# A minibinder against inorganic pyrophosphatase

Target, inorganic pyrophosphatase: MTSSGTVVGFEGISPCSLPLSSQASFWQALDALVASSSIIIDRPRGTAHPRYADDIYPLDYGYLQETSSNDGSGIDVWVGTQAKKNVCAIIVAIDLHKRDSEIKILLGCTLEEKHIILERHNQGKQSAILIEAKVEEV

Starting binder, 67 residues: QSMEEHRREVEELRQQVAAYPFEDPEAQEEQQEILRELEAIRNDPKGRRMLMRLRRRYERLKARFSQ

Folding the sequences together gives this model.
């Protein structure tokens, strides 16, 4: 049990007093990573998945050049239709078939686009959550 | 990367994957899935990222079932 603030004297010792990094710091780091990277779209919106011809990419999909993910290629990005292509969310996905995890960065996605992409990453043996950035979307 | 180079890399991985003697049925099923995905990207000029992912899936599959 902690009392507020204290002094348990250690009010500064509570888990809540460990602000060495914050949610803002994380999103600032993602912003910096995206700003310093080239975005390469290798699956344009409206094109078919190479294996499943009826699976059409609902948004531009690609990666950040000169970054790394599990597969040695860049960190994945989905690019939405808003004019400002800021980091608005991430998806964290677990794939039970591949036994891996990855993040995907959402750039300039509307609320509906976020839902579409999240649903796509919750198919079959893949499960995902979406974590919104604190920054207001257009 | 030219399509000739891409197709060569796909074929090289396909041969490695096809030749590996997985004995476990789950591993054999994943082996066949990897081979099907390699065929799907053989003529895909934008298939490099998926090729890299398939290579890693194969290496992880070997590591998981080699012990």
């Amino acid at each position: 049990m902690t009392s507020s603030g204290t002094v348990v004297g250690f009010e500064g010792i509570s888990p809540c007093s460990l602000p060495l990094s914050s949610q803002a710091s994380f999103w600032q780091a993602l912003d910096a990573l995206v700003a310093s990277s080239s975005i390469i779209i290798d699956r344009p919106r409206g094109t078919a998945h190479p294996r499943y011809a009826d699976d059409i990419y609902p948004l531009d999909y690609g990666y950040l050049q000169e970054t790394s993910s599990n597969d040695g290629s860049g960190i994945d990005v989905w690019v939405g239709t808003q004019a400002k292509k800021n980091v608005c969310a991430i998806i964290v996905a677990i794939d039970l078939h591949k036994r891996d995890s990855e993040i995907k960065i959402l750039l300039g996605c509307t609320l509906e686009e976020k839902h579409i992409i999240l649903e796509r990453h919750n198919q079959g043996k893949q499960s995902a959550i979406l974590i919104e950035a604190k920054v207001e979307e257009v | 990367q030219s399509m000739e180079e891409h197709r060569r890399e796909v074929e090289e991985l396909r041969q490695q994957v096809a030749a590996y003697p997985f004995e476990d049925p789950e591993a054999q099923e994943e082996q066949q899935e990897i081979l099907r995905e390699l065929e799907a990207i053989r003529n895909d000029p934008k298939g490099r990222r998926m090729l890299m992912r398939l290579r890693r899936r194969y290496e992880r599959l070997k590591a998981r079932f080699s012990q």

The site consists mostly of target loops. Binder helix 2 lies against target P50, R51 and H97, and the following loop meets target D42 and R43. Helix 3 crosses an acidic patch formed by target D42, D71 and D76, then reaches target K98 and R99. All structures and binding outcomes here come from computation, not measurement.

Each trial edits the working design, the best binder so far, and residues belong to the binder unless marked as the target's.

## Helices 2 and 3 across the charged surface

Trial 1 combines R49Q, M52N and R57E, and computed binding goes down. The variant cannot be placed reliably, so its contacts are unknown. Losing the salt bridges from R49 to target D42 and D76 is a plausible cause, although the edits cannot be separated.

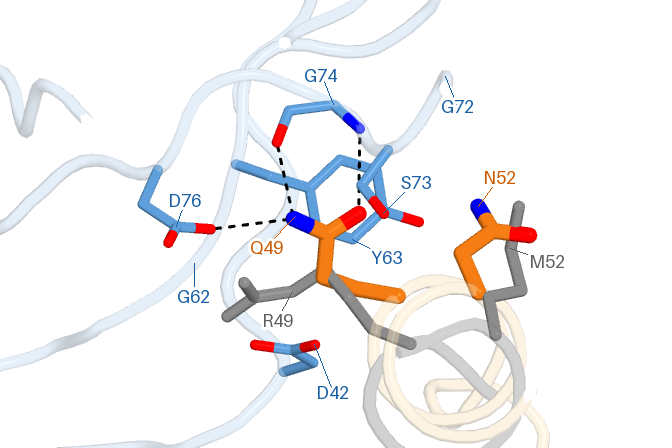
R49Q and M52N near target D42, S73 and D76, with old side chains gray, new ones orange and target residues blue. Throughout, dashed lines are the polar contacts of just the one model drawn; the discussion ignores those that don't recur across predictions.

Trial 2, R56A, leaves predicted binding essentially unchanged. Alanine still rests against target D71, suggesting that the long, charged side chain adds little. Elsewhere, E37 gains a salt bridge to target R51 while R36 stops packing there. The edit is not kept.

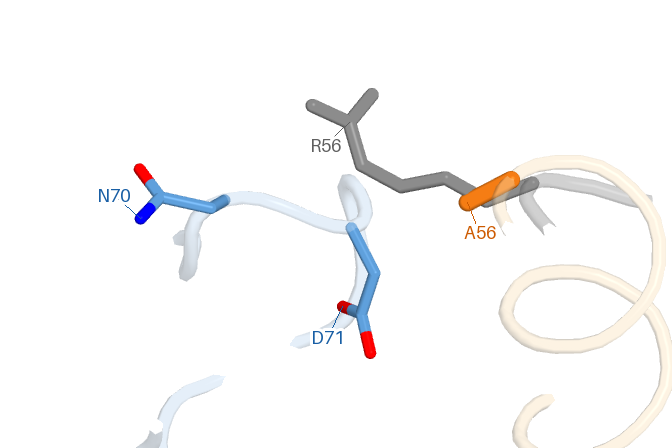
R56A beside target N70 and D71.

With E37F in trial 3, predicted binding is reduced. Glutamate lies against target R51, and the phenylalanine variant has no dependable pose. An acid probably suits this positive neighbor better than an aromatic ring does.

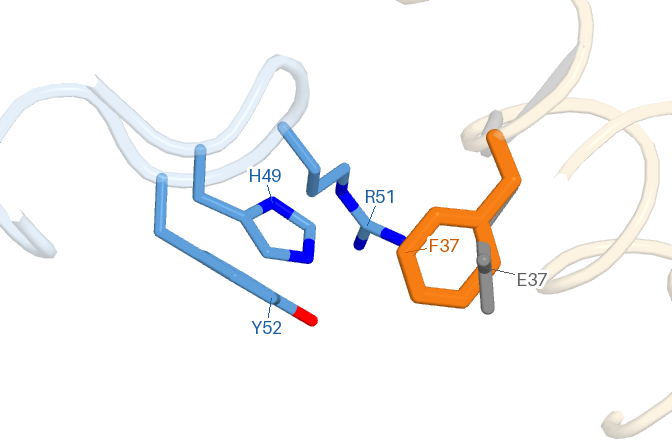
E37F, overlaid on the earlier pose, near target H49, R51 and Y52.

Trial 4 makes R53K, R56N and R57K, and computed binding falls. Its binding geometry is uncertain. R53 ordinarily bridges to target D71, D76 and E102, and lysine may keep the charge without reproducing arginine's broad hydrogen bonding. The other edits could also contribute.

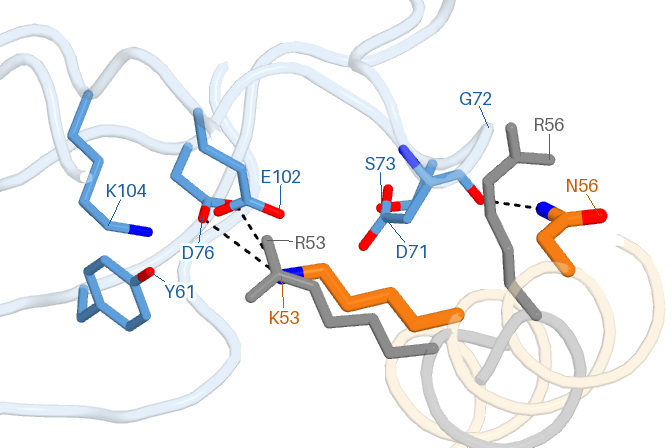
R53K and R56N near target D71, D76 and E102.

Pairing E37H with A40M in trial 5 reduces predicted binding. The original residues both touch target R51, but the new arrangement is unresolved. Removing the acid or crowding the loop with methionine could be responsible.

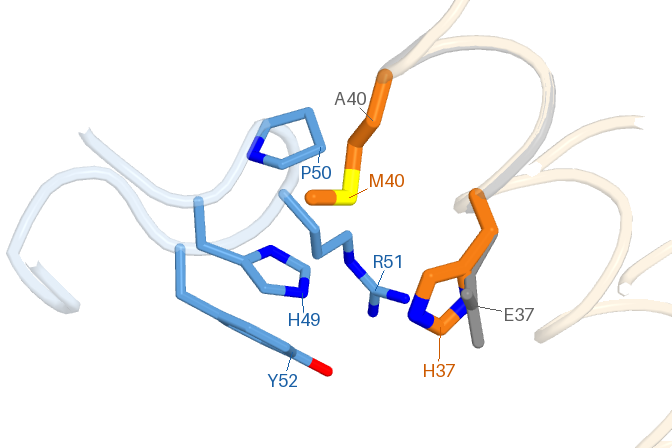
E37H and A40M, overlaid on the earlier pose, beside target P50 and R51.

Trial 6 introduces E33N, R56Y and R60G, and computed binding goes down. The edits remove the side chains that form a salt bridge with target R51 (E33) and a hydrogen bond with the target R99 backbone (R60). Glycine may also loosen the helix, but there is no trustworthy pose to check. The starting sequence remains the working design.

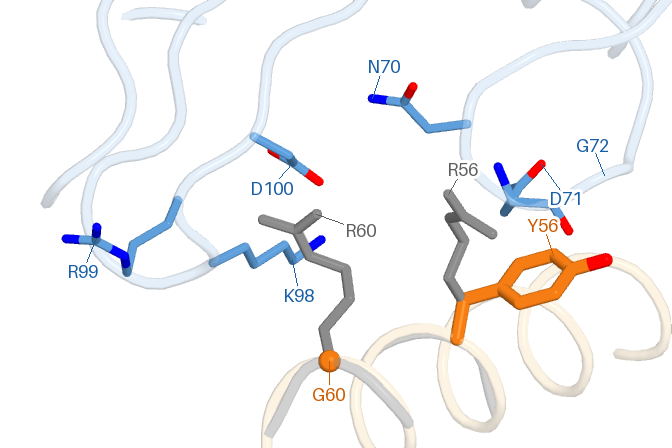
R56Y and R60G, overlaid on the earlier pose, near target D71 and R99.

## The connecting loop and its flanking helices

In trial 7, K46N greatly improves predicted binding. Asparagine preserves the packing against target D42 and the backbone hydrogen bond to target R43, and adds a hydrogen bond to the target D42 backbone. Its short amide appears well sized to reach that main chain. E37 also gains a salt bridge to target R51, but this brings no benefit in trial 2, making the new hydrogen bond the likelier explanation. K46N is carried forward.

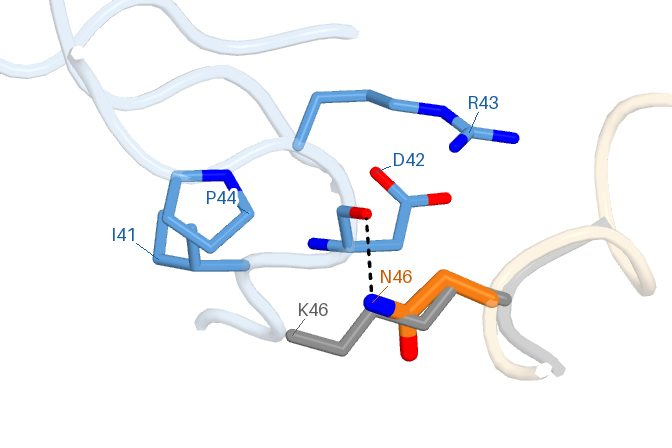
K46N beside target D42 and R43.

Trial 8 pairs R36L with M52I, and computed binding goes up. Leucine maintains contact with target R51 while removing a positive charge next to it. Isoleucine extends the packing at position 52 from target S73 to target G72 as well. Less repulsion, a closer fit or both may account for the gain, and both edits join the working design.

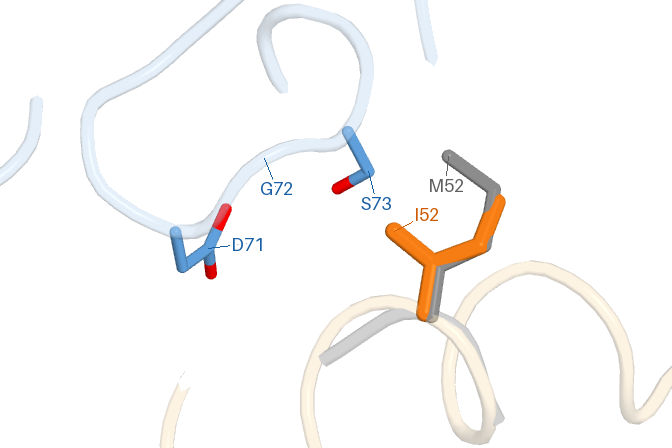
M52I beside target D71, G72 and S73.

## The acidic patch and neighboring loops

Trial 9 makes R49K alone, and predicted binding is reduced. Lysine holds the salt bridge to target D76 but loses the one to target D42, along with the hydrogen bond to the target G62 backbone. Charge alone seems insufficient here: arginine's branched guanidinium group can span partners that a single amine cannot.

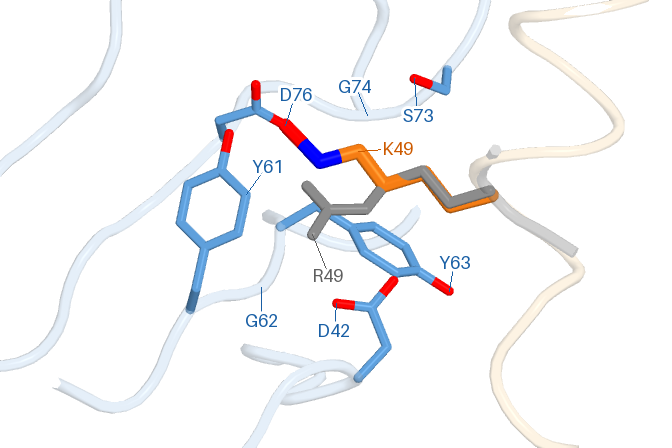
R49K among target D42, G62, Y63 and D76.

With E37A, R49W and R64W in trial 10, computed binding drops sharply. No reliable complex emerges. The edits remove the charges that pair E37 with target R51 and R49 with the acidic patch, which probably outweighs any relief of repulsion between R64 and target R99.

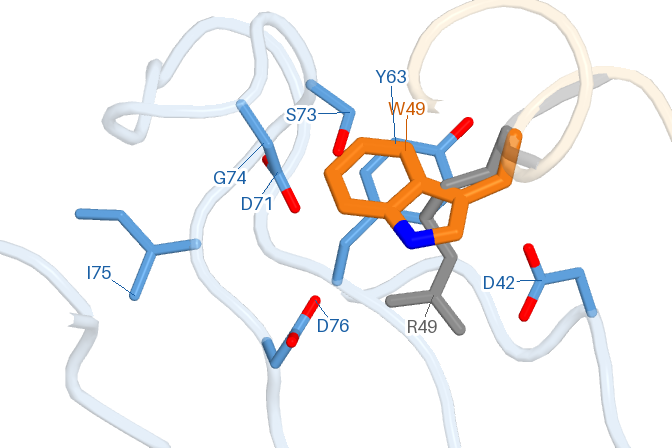
R49W, overlaid on the earlier pose, near target D42, Y63 and D76.

Trial 11, R56W, leaves computed binding about level. Tryptophan retains the hydrogen bond to the target N70 backbone and spreads across target N70, D71 and G72. The added contact brings no evident benefit, which fits the tolerance seen with alanine. The working design keeps R56.

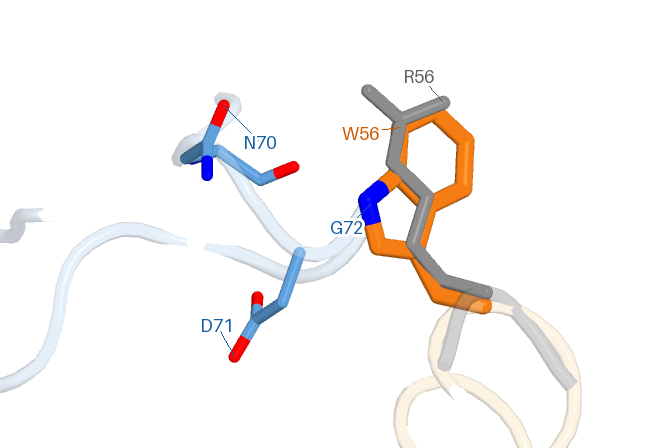
R56W beside target N70, D71 and G72.

Trial 12 combines E30T, E37W and R56E, and predicted binding is greatly reduced. T30 loses the hydrogen bond to target H97. W37 covers target H49, P50 and R51 but forms no salt bridge, while I41 and M50 lose packing nearby, perhaps displaced by the ring. E56 gives up the bond to the target N70 backbone and sets an acid against target D71. Any of these could contribute.

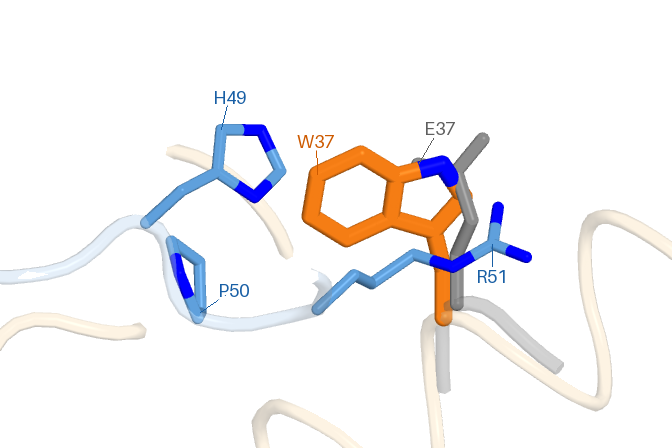
E37W beside target H49, P50 and R51.

After R49Y and R56S in trial 13, computed binding goes down. Tyrosine hydrogen-bonds to target D76 and the target G74 backbone, but cannot replace arginine's salt bridges. Serine loses the bond to target N70. Since position 56 tolerates other single edits, the lost charge at 49 is the stronger suspect.

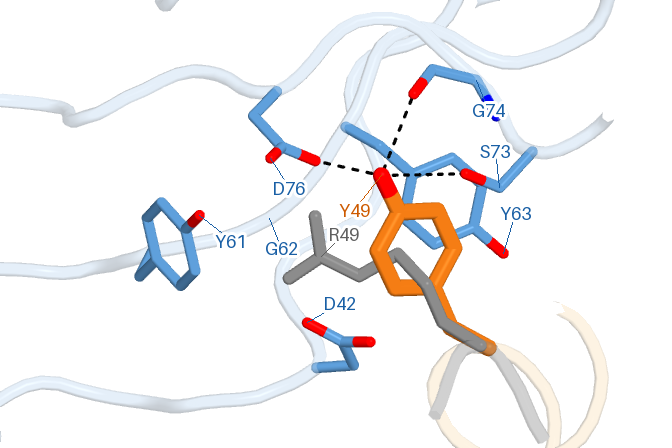
R49Y among target D42, Y63, G74 and D76.

Trial 14 brings G47Q, R49H and M50Y, with a large reduction in predicted binding. The variant's placement is uncertain. Histidine is shorter than arginine and mostly neutral, so it is unlikely to bridge target D42 and D76. Tyrosine may also fit poorly where flexible M50 nestles against target R43, H49 and P50, and the effect of replacing G47 is unknown.

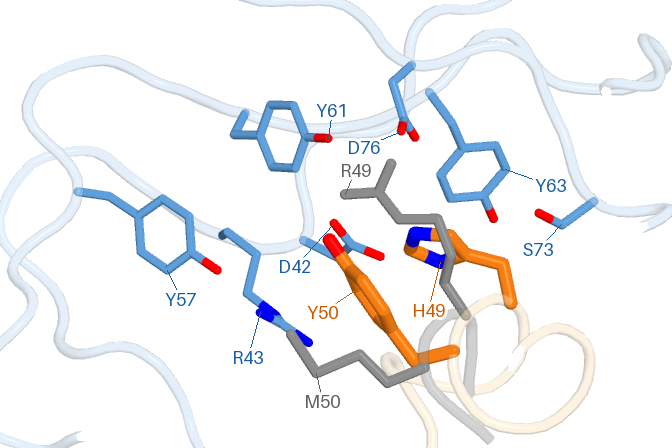
R49H and M50Y near target D42, R43 and D76.

In trial 15, R53Y, R56H and R64W send computed binding steeply down. Y53 gains a hydrogen bond to target K98 but gives up salt bridges to target D71 and D76, and M50 and I52 lose some packing. H56 and W64 largely preserve their predecessors' contacts, which points toward position 53 without isolating it. The working design is still that of trial 8.

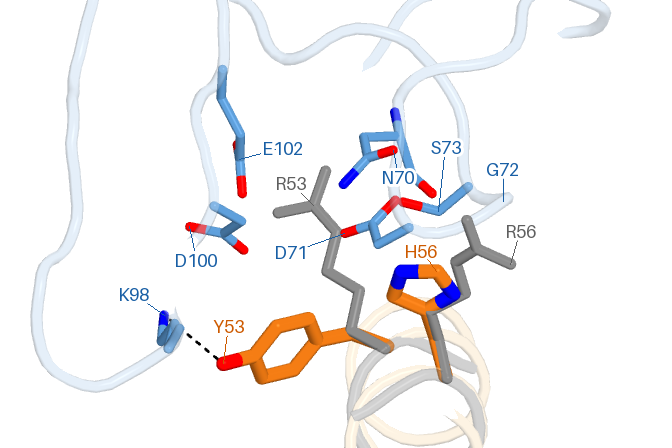
R53Y and R56H near target N70, D71 and K98.

## The edge at target H97 and K98

Trial 16 makes E30N, E33D and R57W, and predicted binding is improved. N30 lets go of the hydrogen bond to target H97, but D33 supplies one while keeping the salt bridge to target R51. W57 lies against target H97 and K98, replacing a positive side chain beside that lysine with a broad ring. E29 also comes to rest on target H97, and A40 on target P50. Better packing and charge matching may both help, and the edits are kept together.

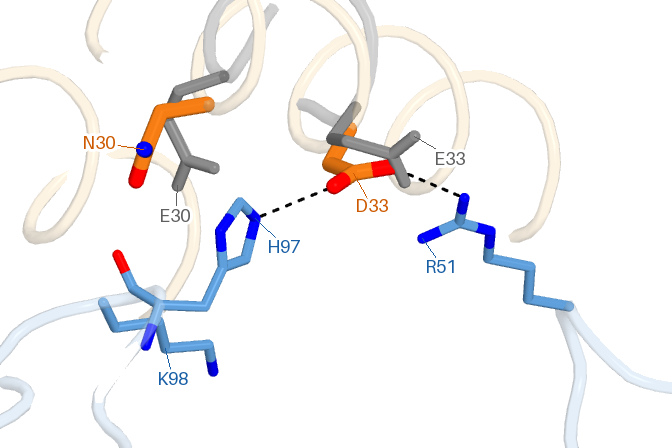
E30N and E33D near target R51, H97 and K98.

## The whole interface

The best design comes from trial 16 and carries E30N, E33D, R36L, K46N, M52I and R57W. Its predicted binding is greatly improved over the start, and its interface is modelled with confidence.

Final sequence: QSMEEHRREVEELRQQVAAYPFEDPEAQENQQDILLELEAIRNDPNGRRMLIRLRRWYERLKARFSQ

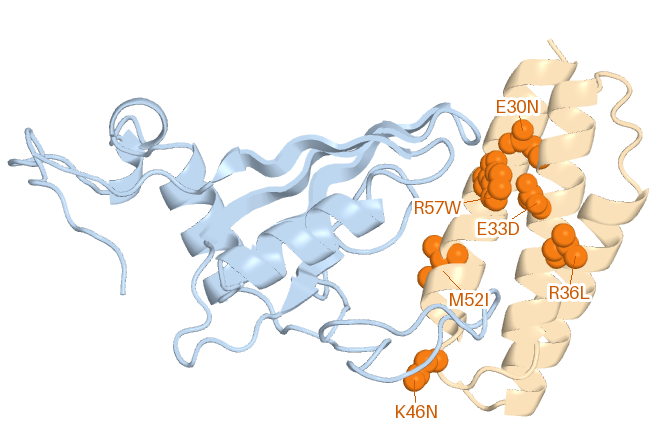
The final complex, with the target pale blue, the binder pale orange and side chains that differ from the start as orange spheres.

The predictions favor arginines at binder positions 49 and 53, reaching into the target's acidic patch. The evidence is direct for 49 and rests on combined edits for 53. They also favor asparagine at 46, bonded to the target D42 backbone, and acids at 33 and 37 facing target R51. Around these polar contacts, they favor uncharged packing residues: L36, I52 and W57, each supported only as part of a group, alongside the retained M50.

The predictions argue against replacing R49, even with lysine, against putting aromatic bulk at 37, and against trading salt bridges for more surface contact. Position 56 accepts alanine or tryptophan with little change in computed binding, so extra bulk there appears to offer little.